# Editing a nanobody against an RsbRD domain protein

The target is the RsbT co-antagonist protein RsbRD N-terminal domain-containing protein from Desulfobacterales.

Target sequence: MDSYEAFIAFSQSEKIKSALIWISHSLEQLSSFSAGEKQGAEKIIRTLLGMIAHETHLSRRLARGETWKEVAKHIDQAMVMIYSGVPQEATFHLTRALTQVTSISHESMSVLKEKGFFENEE

Starting nanobody, numbered sequentially along the chain: EVQLVESGGGLVQPGGSLRLSCAASGGTISNSLVGWFRQAPGKEREFVAAIQAENQVAAYADSVKGRFTISADNSKNTAYLQMNSLKPEDTAVYYCAKSRKNGYSDWGQGTLVTVSS

Here is the predicted structure of the unmutated complex.
Amino acid sequence: MDSYEAFIAFSQSEKIKSALIWISHSLEQLSSFSAGEKQGAEKIIRTLLGMIAHETHLSRRLARGETWKEVAKHIDQAMVMIYSGVPQEATFHLTRALTQVTSISHESMSVLKEKGFFENEE
Amino acid sequence: EVQLVESGGGLVQPGGSLRLSCAASGGTISNSLVGWFRQAPGKEREFVAAIQAENQVAAYADSVKGRFTISADNSKNTAYLQMNSLKPEDTAVYYCAKSRKNGYSDWGQGTLVTVSS
């Protein structure tokens, strides 16, 4: 992994990681909503997940294959659950995506540190 | 008008296997979410599995994960549900459905699956 690839992987993984955390918390709140509120909230969550899915597919095109492919698969599976009327089941898939994107973040950061991009950082 | 026709249901022993088919006509599945649902007597219809036919991404209800496999053959305009390690609680009428933007709008007639000794 060269420095350019490591910067892209780190930037994308941190962005996607934060978004997955925020969306997972939003999904947990759906059970407390009335039916009308739940429907509106689901539309917003679907839109945000679509944006994250786009970012993940872009990362998949720019970076090495299998890890980003698995992240994209888990996000797409969460979308399938939401569209299928079982949004409470999407959280499992988002947790799997979060685990893998966190590993990408740690790996890419380690590469940047090995190349000296964070020397003397305290 | 899209029509969905299920087939492959029947009587099977616990531990057995069945393969359900959902053939579509009057429209294509290649840009759709295709799902399987089931309804046991006295219960509400529940989600079983779905596949996004465009990218082949599938997801499953926890109760069938690892035992059931959904697939879509876009060239045959047909979705399949392979059901292995069947249990008596899998007994239900199985429905195929095709989704658009806001949920499943096209439904098949259902096919009965009975799992009994």
């Amino acid at each position: 992994m060269d420095s350019y690839e490591a910067f892209i992987a780190f930037s994308q993984s941190e962005k996607i990681k934060s978004a997955l955390i925020w969306i997972s918390h939003s999904l947990e709140q759906l059970s407390s909503f009335s039916a009308g509120e739940k429907q509106g909230a689901e539309k917003i969550i679907r839109t945000l997940l679509g944006m994250i899915a786009h970012e993940t597919h872009l990362s998949r095109r720019l970076a090495r294959g299998e890890t980003w492919k698995e992240v994209a698969k888990h996000i797409d599976q969460a979308m399938v659950m939401i569209y299928s009327g079982v949004p409470q089941e999407a959280t499992f898939h988002l947790t799997r995506a979060l685990t893998q994107v966190t590993s990408i973040s740690h790996e890419s950061m380690s590469v940047l540190k090995e190349k000296g991009f964070f020397e003397n950082e305290e | 008008e899209v029509q969905l026709v299920e087939s492959g249901g029947g009587l099977v022993q616990p531990g057995g296997s069945l393969r359900l088919s959902c053939a579509a006509s009057g429209g294509t599945i290649s840009n759709s979410l295709v799902g399987w649902f089931r309804q046991a007597p006295g219960k509400e219809r529940e989600f079983v599995a779905a596949i996004q036919a465009e990218n082949q991404v599938a997801a499953y209800a926890d109760s069938v994960k690892g035992r059931f496999t959904i697939s879509a053959d876009n060239s045959k305009n047909t979705a399949y549900l392979q059901m292995n390690s069947l249990k008596p609680e899998d007994t239900a009428v199985y429905y195929c459905a095709k989704s658009r933007k806001n949920g499943y709008s096209d439904w098949g007639q259902g096919t009965l699956v009975t799992v009994s000794s």

All structures and outcomes here are computed predictions, untested by experiment.

## Round 1

What do Q52K in the nanobody's CDR2 and K101G in its CDR3 do to binding?

Prediction: Computed binding goes up, and this variant becomes the incumbent, the design on which further edits build. Q52 had no lasting contact, whereas K52 lies against target D76 and V80 and forms a salt bridge with D76. K101 only grazed target Y83, but G101 makes a backbone hydrogen bond to it, perhaps because glycine lets the loop bend more freely. Binder N55 also gains a hydrogen bond to target D76.

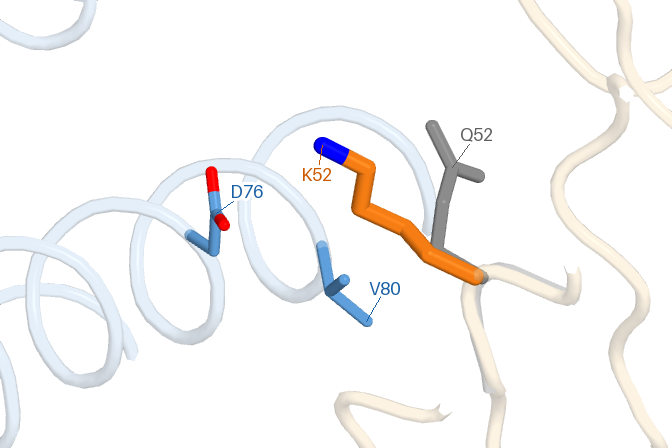
Q52K beside target D76 and V80, with the old side chain gray, the new one orange and target residues blue. Dashes in these pictures mark polar contacts in a single prediction; a bond that most other predictions lack is treated as absent in the text.

## Round 2

How do L33I in CDR1, A59S in CDR2 and N102M in CDR3 fare?

Prediction: The variant is expected to be a much weaker binder, so the incumbent stays. It has no reliable pose to inspect. Previously, L33 rested on target V80 and Y83, A59 on target Q77, V80 and M81, and N102 hydrogen-bonded to target R46. Methionine cannot replace that polar side chain's bonding, and serine may suit the largely nonpolar patch poorly.

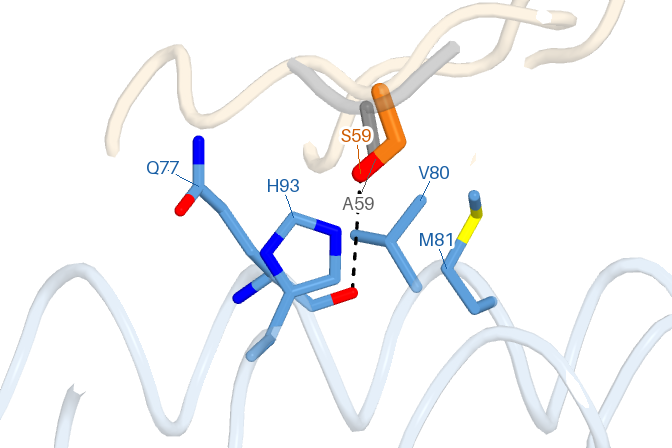
A59S with target Q77, V80, M81 and H93.

## Round 3

What follows from V57E and A59T in CDR2, with G101Y and N102F in CDR3?

Prediction: Computed binding goes down sharply, and the edits are dropped. The new pose is uncertain, but V57 lay against target D76, where a glutamate could be repelled. Two aromatic rings might also disturb the hydrogen bonds that G101 and N102 made to target Y83 and R46.

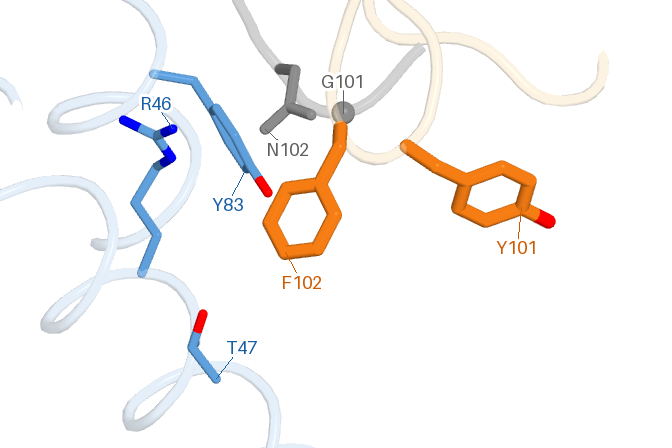
G101Y and N102F laid onto the incumbent's pose, with target R46, T47 and Y83.

## Round 4

What happens when CDR2 takes A50W, K52H, V57A and A58H?

Prediction: The set is computed to be strongly unfavorable and is discarded. No trustworthy complex emerges. Histidine, shorter than lysine and mostly neutral, is unlikely to preserve K52's salt bridge to target D76, and alanine offers that residue less surface than V57 did. A50 lightly brushed target V80 and S84, where tryptophan may not fit.

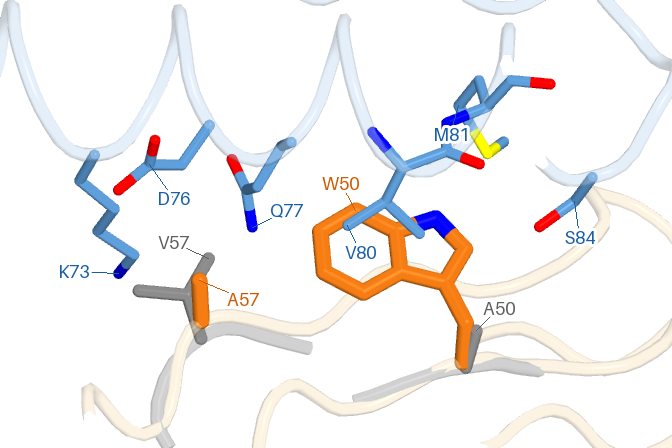
A50W and V57A laid onto the incumbent's pose, with target K73, D76, Q77, V80, M81 and S84.

## Round 5

How does pairing A59L in CDR2 with G103A in CDR3 turn out?

Prediction: A far weaker binder is expected, and neither edit is kept. The variant cannot be placed with confidence. A59 already sat against target Q77, V80 and M81, so leucine may crowd that helix. G103 only skimmed target Y83, though replacing it could restrict the loop's shape.

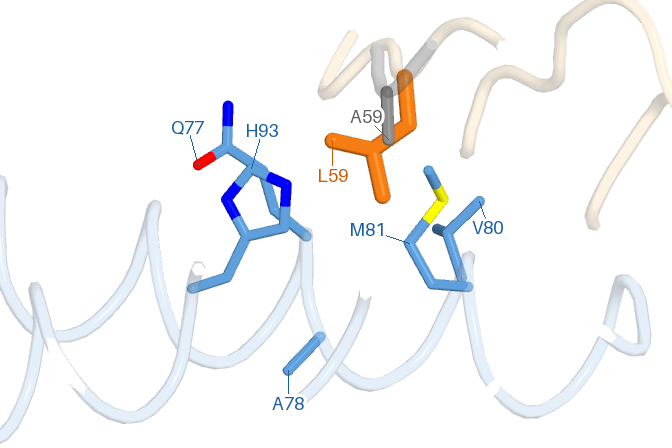
A59L with target Q77, A78, V80, M81 and H93.

## Round 6

What is the effect of A50G and K52R in CDR2, plus Y104L in CDR3?

Prediction: Computed binding goes down, leaving the incumbent in place. R52 keeps the salt bridge to target D76 but loses lysine's close fit against target D76 and V80. L104 still touches target S84 but lacks tyrosine's hydrogen bond to it, and G50 gives up a faint contact there. Preserving the charge pair apparently does not make up for these losses.

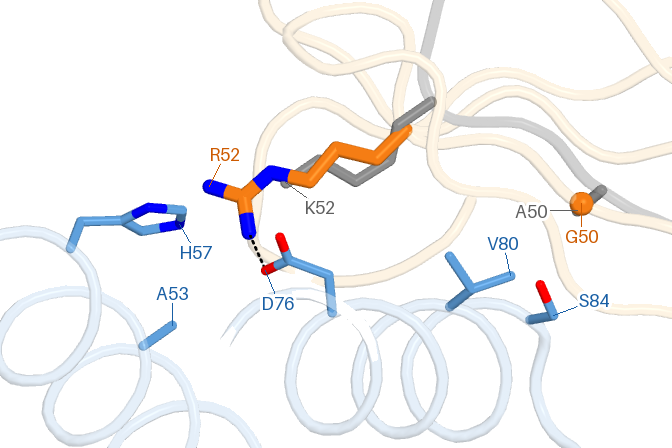
K52R and A50G with target A53, H57, D76, V80 and S84.

## Round 7

What if CDR3 receives G101S, G103Y and Y104S?

Prediction: These edits are computed to be highly unfavorable and are set aside. Without a dependable pose, the explanation is tentative. Replacing both glycines may distort the backbone that hydrogen-bonded to target Y83, while S104 is probably too short to cover target S84 as tyrosine did.

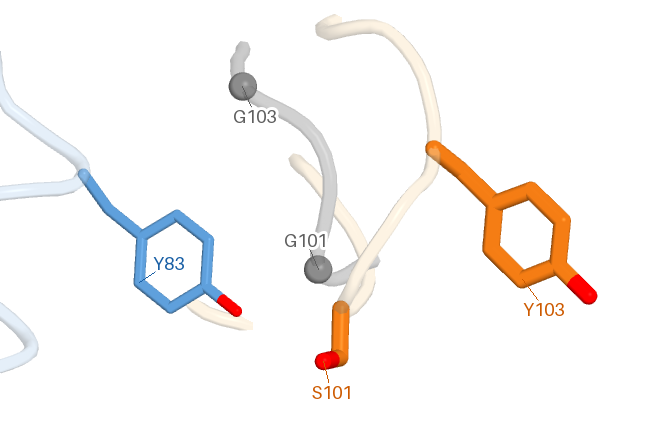
G103Y and G101S laid onto the incumbent's pose, with target Y83.

## Round 8

How does the design respond to S30R in CDR1, A58G in CDR2, and N102D and G103R in CDR3?

Prediction: It is expected to be a stronger binder and becomes the incumbent. The edited residues do little to explain why. Neither arginine holds a stable contact, G58 retains the backbone hydrogen bond to target Q77, and D102 trades a hydrogen bond to target R46 for glancing contacts with target R46 and Y83.

Elsewhere, binder V57 gains contact with target K73, and framework D62 gains a backbone hydrogen bond to target E89. Binder L33 and K52 ease away from target V80, and K52 fits less snugly against target D76, though their salt bridge remains. The gain may reflect a small resettling of the interface.

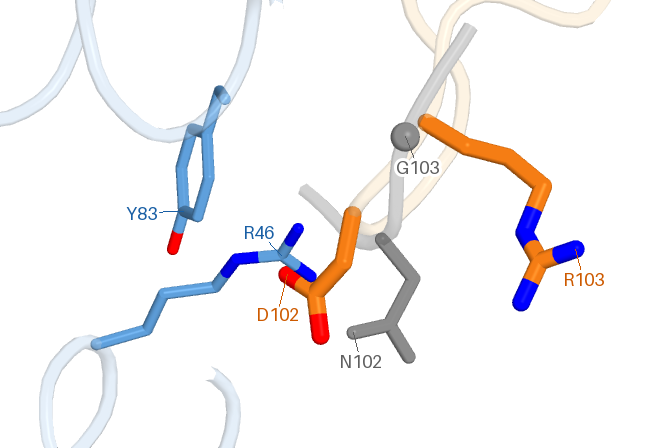
N102D and G103R with target R46 and Y83.

## Round 9

What comes of T28A in CDR1, A53V in CDR2 and S105G in CDR3?

Prediction: Computed binding goes up, and all three edits join the incumbent. None of these positions touches the target consistently before or after, so their contacts do not explain the result. An indirect effect on loop shape is possible.

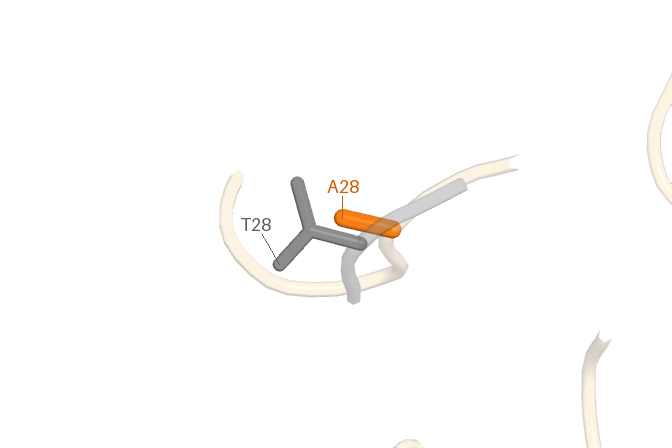
T28A, with no target residue near enough to draw.

## Round 10

Where do V57I in CDR2 and D102E and R103K in CDR3 leave the design?

Prediction: Computed binding is about unchanged, and the incumbent is retained. I57 covers target K73, D76 and Q77 as valine did. In the current incumbent, D102 forms a salt bridge with target K43 and R103 a backbone hydrogen bond with target Y83. E102 pairs with target R46 instead, and K103 keeps the backbone bond, so similar chemistry seems to do similar work.

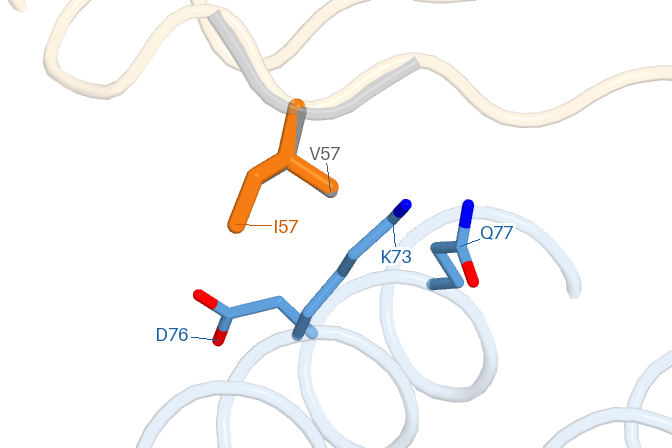
V57I with target K73, D76 and Q77.

## Round 11

What do A59Y in CDR2 and R103V and Y104A in CDR3 bring?

Prediction: The variant is expected to be a much weaker binder and is not adopted. Its placement is unresolved. Tyrosine may be too bulky for A59's site on target Q77, V80 and M81, while A104 lacks the ring that lay against target Y83 and S84.

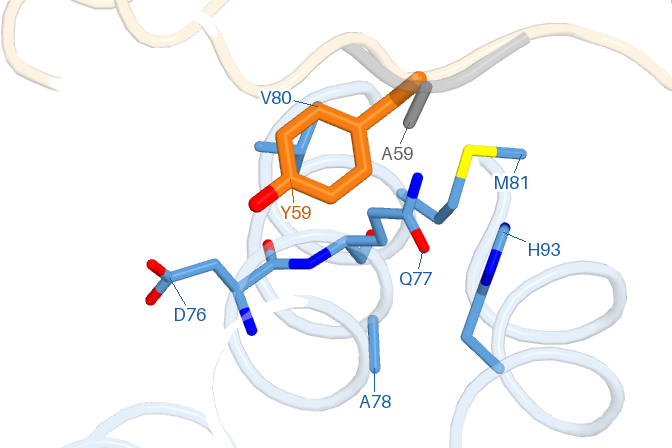
A59Y laid onto the incumbent's pose, with target D76, Q77, A78, V80, M81 and H93.

## Round 12

How does A59G in CDR2 fare alongside G101L, D102G and Y104F in CDR3?

Prediction: Computed binding goes down steeply, so the incumbent stands. No credible pose is available, but each edit removes something plausibly useful: A59's methyl against the target helix, G101's flexibility beside target Y83, D102's charge facing target K43, and Y104's hydroxyl near target S84.

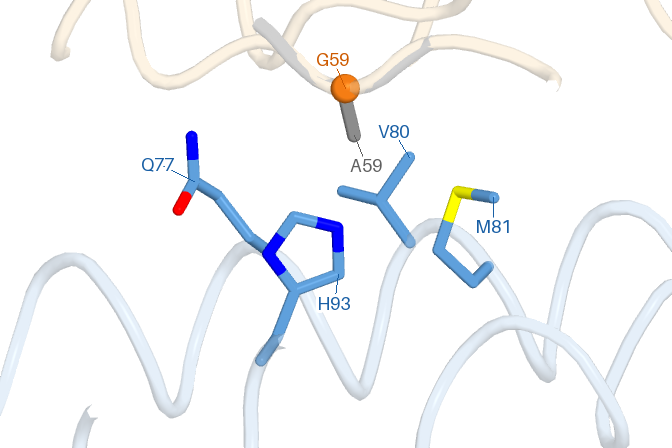
A59G laid onto the incumbent's pose, with target Q77, V80, M81 and H93.

## Round 13

What results from S99R, D102R and Y104N, all in CDR3?

Prediction: The combination is computed to be very unfavorable and is rejected. All three positions disengage: 99 from target Y83, 102 from target K43, and 104 from target Y83 and S84. Binder V57 and D62 also lose target K73 and E89, respectively. Reversing the charge near the target's basic K43 and R46 may contribute.

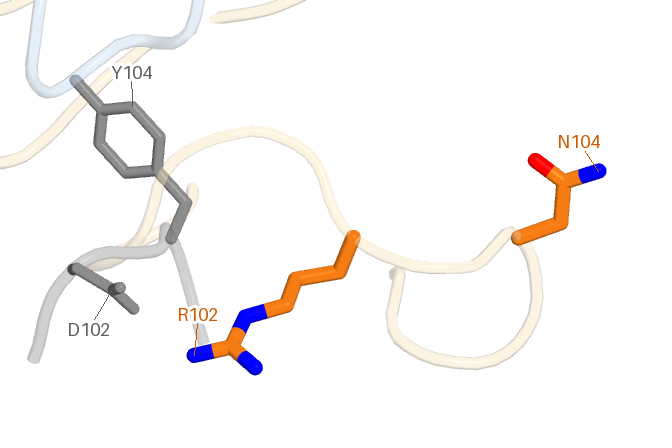
Y104N and D102R, with the incumbent laid onto the new pose and no target residue near enough to draw.

## Round 14

What about L33Y in CDR1, K52R in CDR2, and S99G and D102V in CDR3?

Prediction: A weaker binder is expected, and the edits are not carried forward. Y33 adds contact with target V80 while keeping target Y83, but the salt bridges to target D76 and K43 both disappear. G99 scarcely reaches target Y83, and contacts with target K73 and E89 are lost. The added aromatic surface seems insufficient compensation.

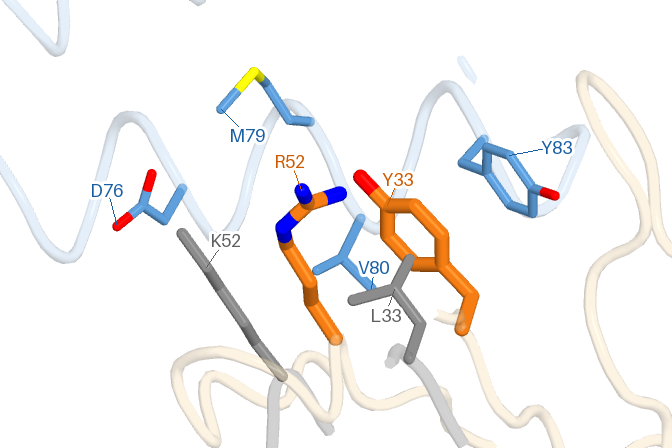
L33Y and K52R with target D76, M79, V80 and Y83.

## Round 15

What changes with A59Y in CDR2 plus S99H and D102N in CDR3?

Prediction: Computed binding goes down by a large margin, and the incumbent remains. The nanobody adopts a different pose. Y59 sits on target S84 and G85, away from alanine's site. H99 leaves target Y83 for M81 and E89, and N102 leaves target K43 for E89, F92 and H93. Crowding at position 59 could drive the shift, though that edit is not tested alone.

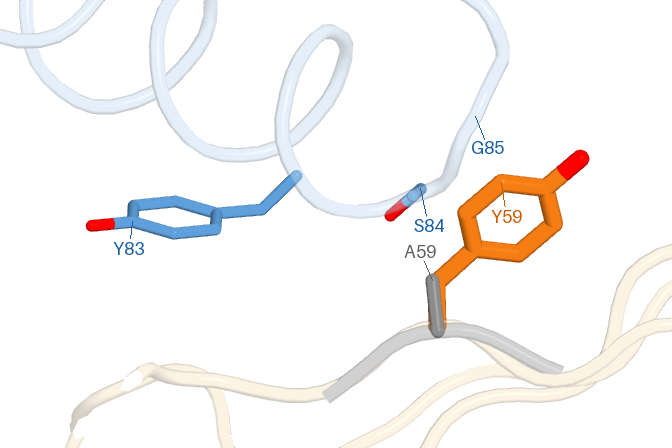
A59Y with target Y83, S84 and G85, the incumbent laid onto the new pose.

## Round 16

How do N55H in CDR2 and D102F and Y104Q in CDR3 affect binding?

Prediction: They are computed to be strongly unfavorable and are left out. H55 keeps the hydrogen bond to target D76 and adds contact with target H57. However, F102 exchanges the salt bridge to target K43 for contact with target S84, Q104 loses tyrosine's hold on target Y83 and S84, and contacts with target K73 and E89 vanish. The CDR3 edits look the likelier cause.

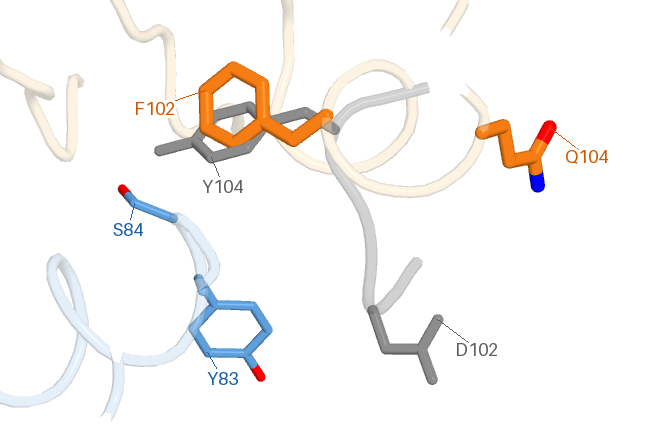
D102F and Y104Q with target Y83 and S84, the incumbent laid onto the new pose.

## What this target wants from a binder

The best design is the incumbent from round 9, carrying T28A, S30R, Q52K, A53V, A58G, K101G, N102D, G103R and S105G. It is expected to be a far stronger binder than the start, and its interface is predicted with confidence.

Final sequence: EVQLVESGGGLVQPGGSLRLSCAASGGAIRNSLVGWFRQAPGKEREFVAAIKVENQVGAYADSVKGRFTISADNSKNTAYLQMNSLKPEDTAVYYCAKSRGDRYGDWGQGTLVTVSS

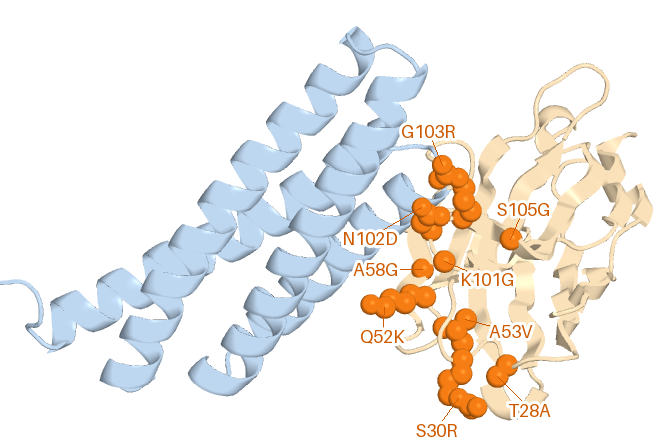
The final complex, with the target pale blue, the binder pale orange and side chains that differ from the start as orange spheres.

Because edits always come in groups, preferences at single positions are inferences. The predictions favor a close fit along the target helix from K73 to S84. In CDR2, that means lysine at 52 and a hydrogen-bonding residue at 55 facing target D76, valine or isoleucine at 57, and a backbone bond from 58 to target Q77. Alanine suits 59, where every replacement, larger or smaller, accompanies a steep computed loss. Framework F47 covers target M81, S84 and V86, and framework D62 meets target E89 despite their like charges; neither is varied.

Around target Y83 and S84, the predictions favor binder L33, a small S99, a flexible G101, a backbone bond from 103, and Y104 with both ring and hydroxyl. An acidic residue at 102 can pair with target K43 or R46. They disfavor combinations that add bulk at 59 or 101, replace Y104, or put a positive or hydrophobic side chain at 102.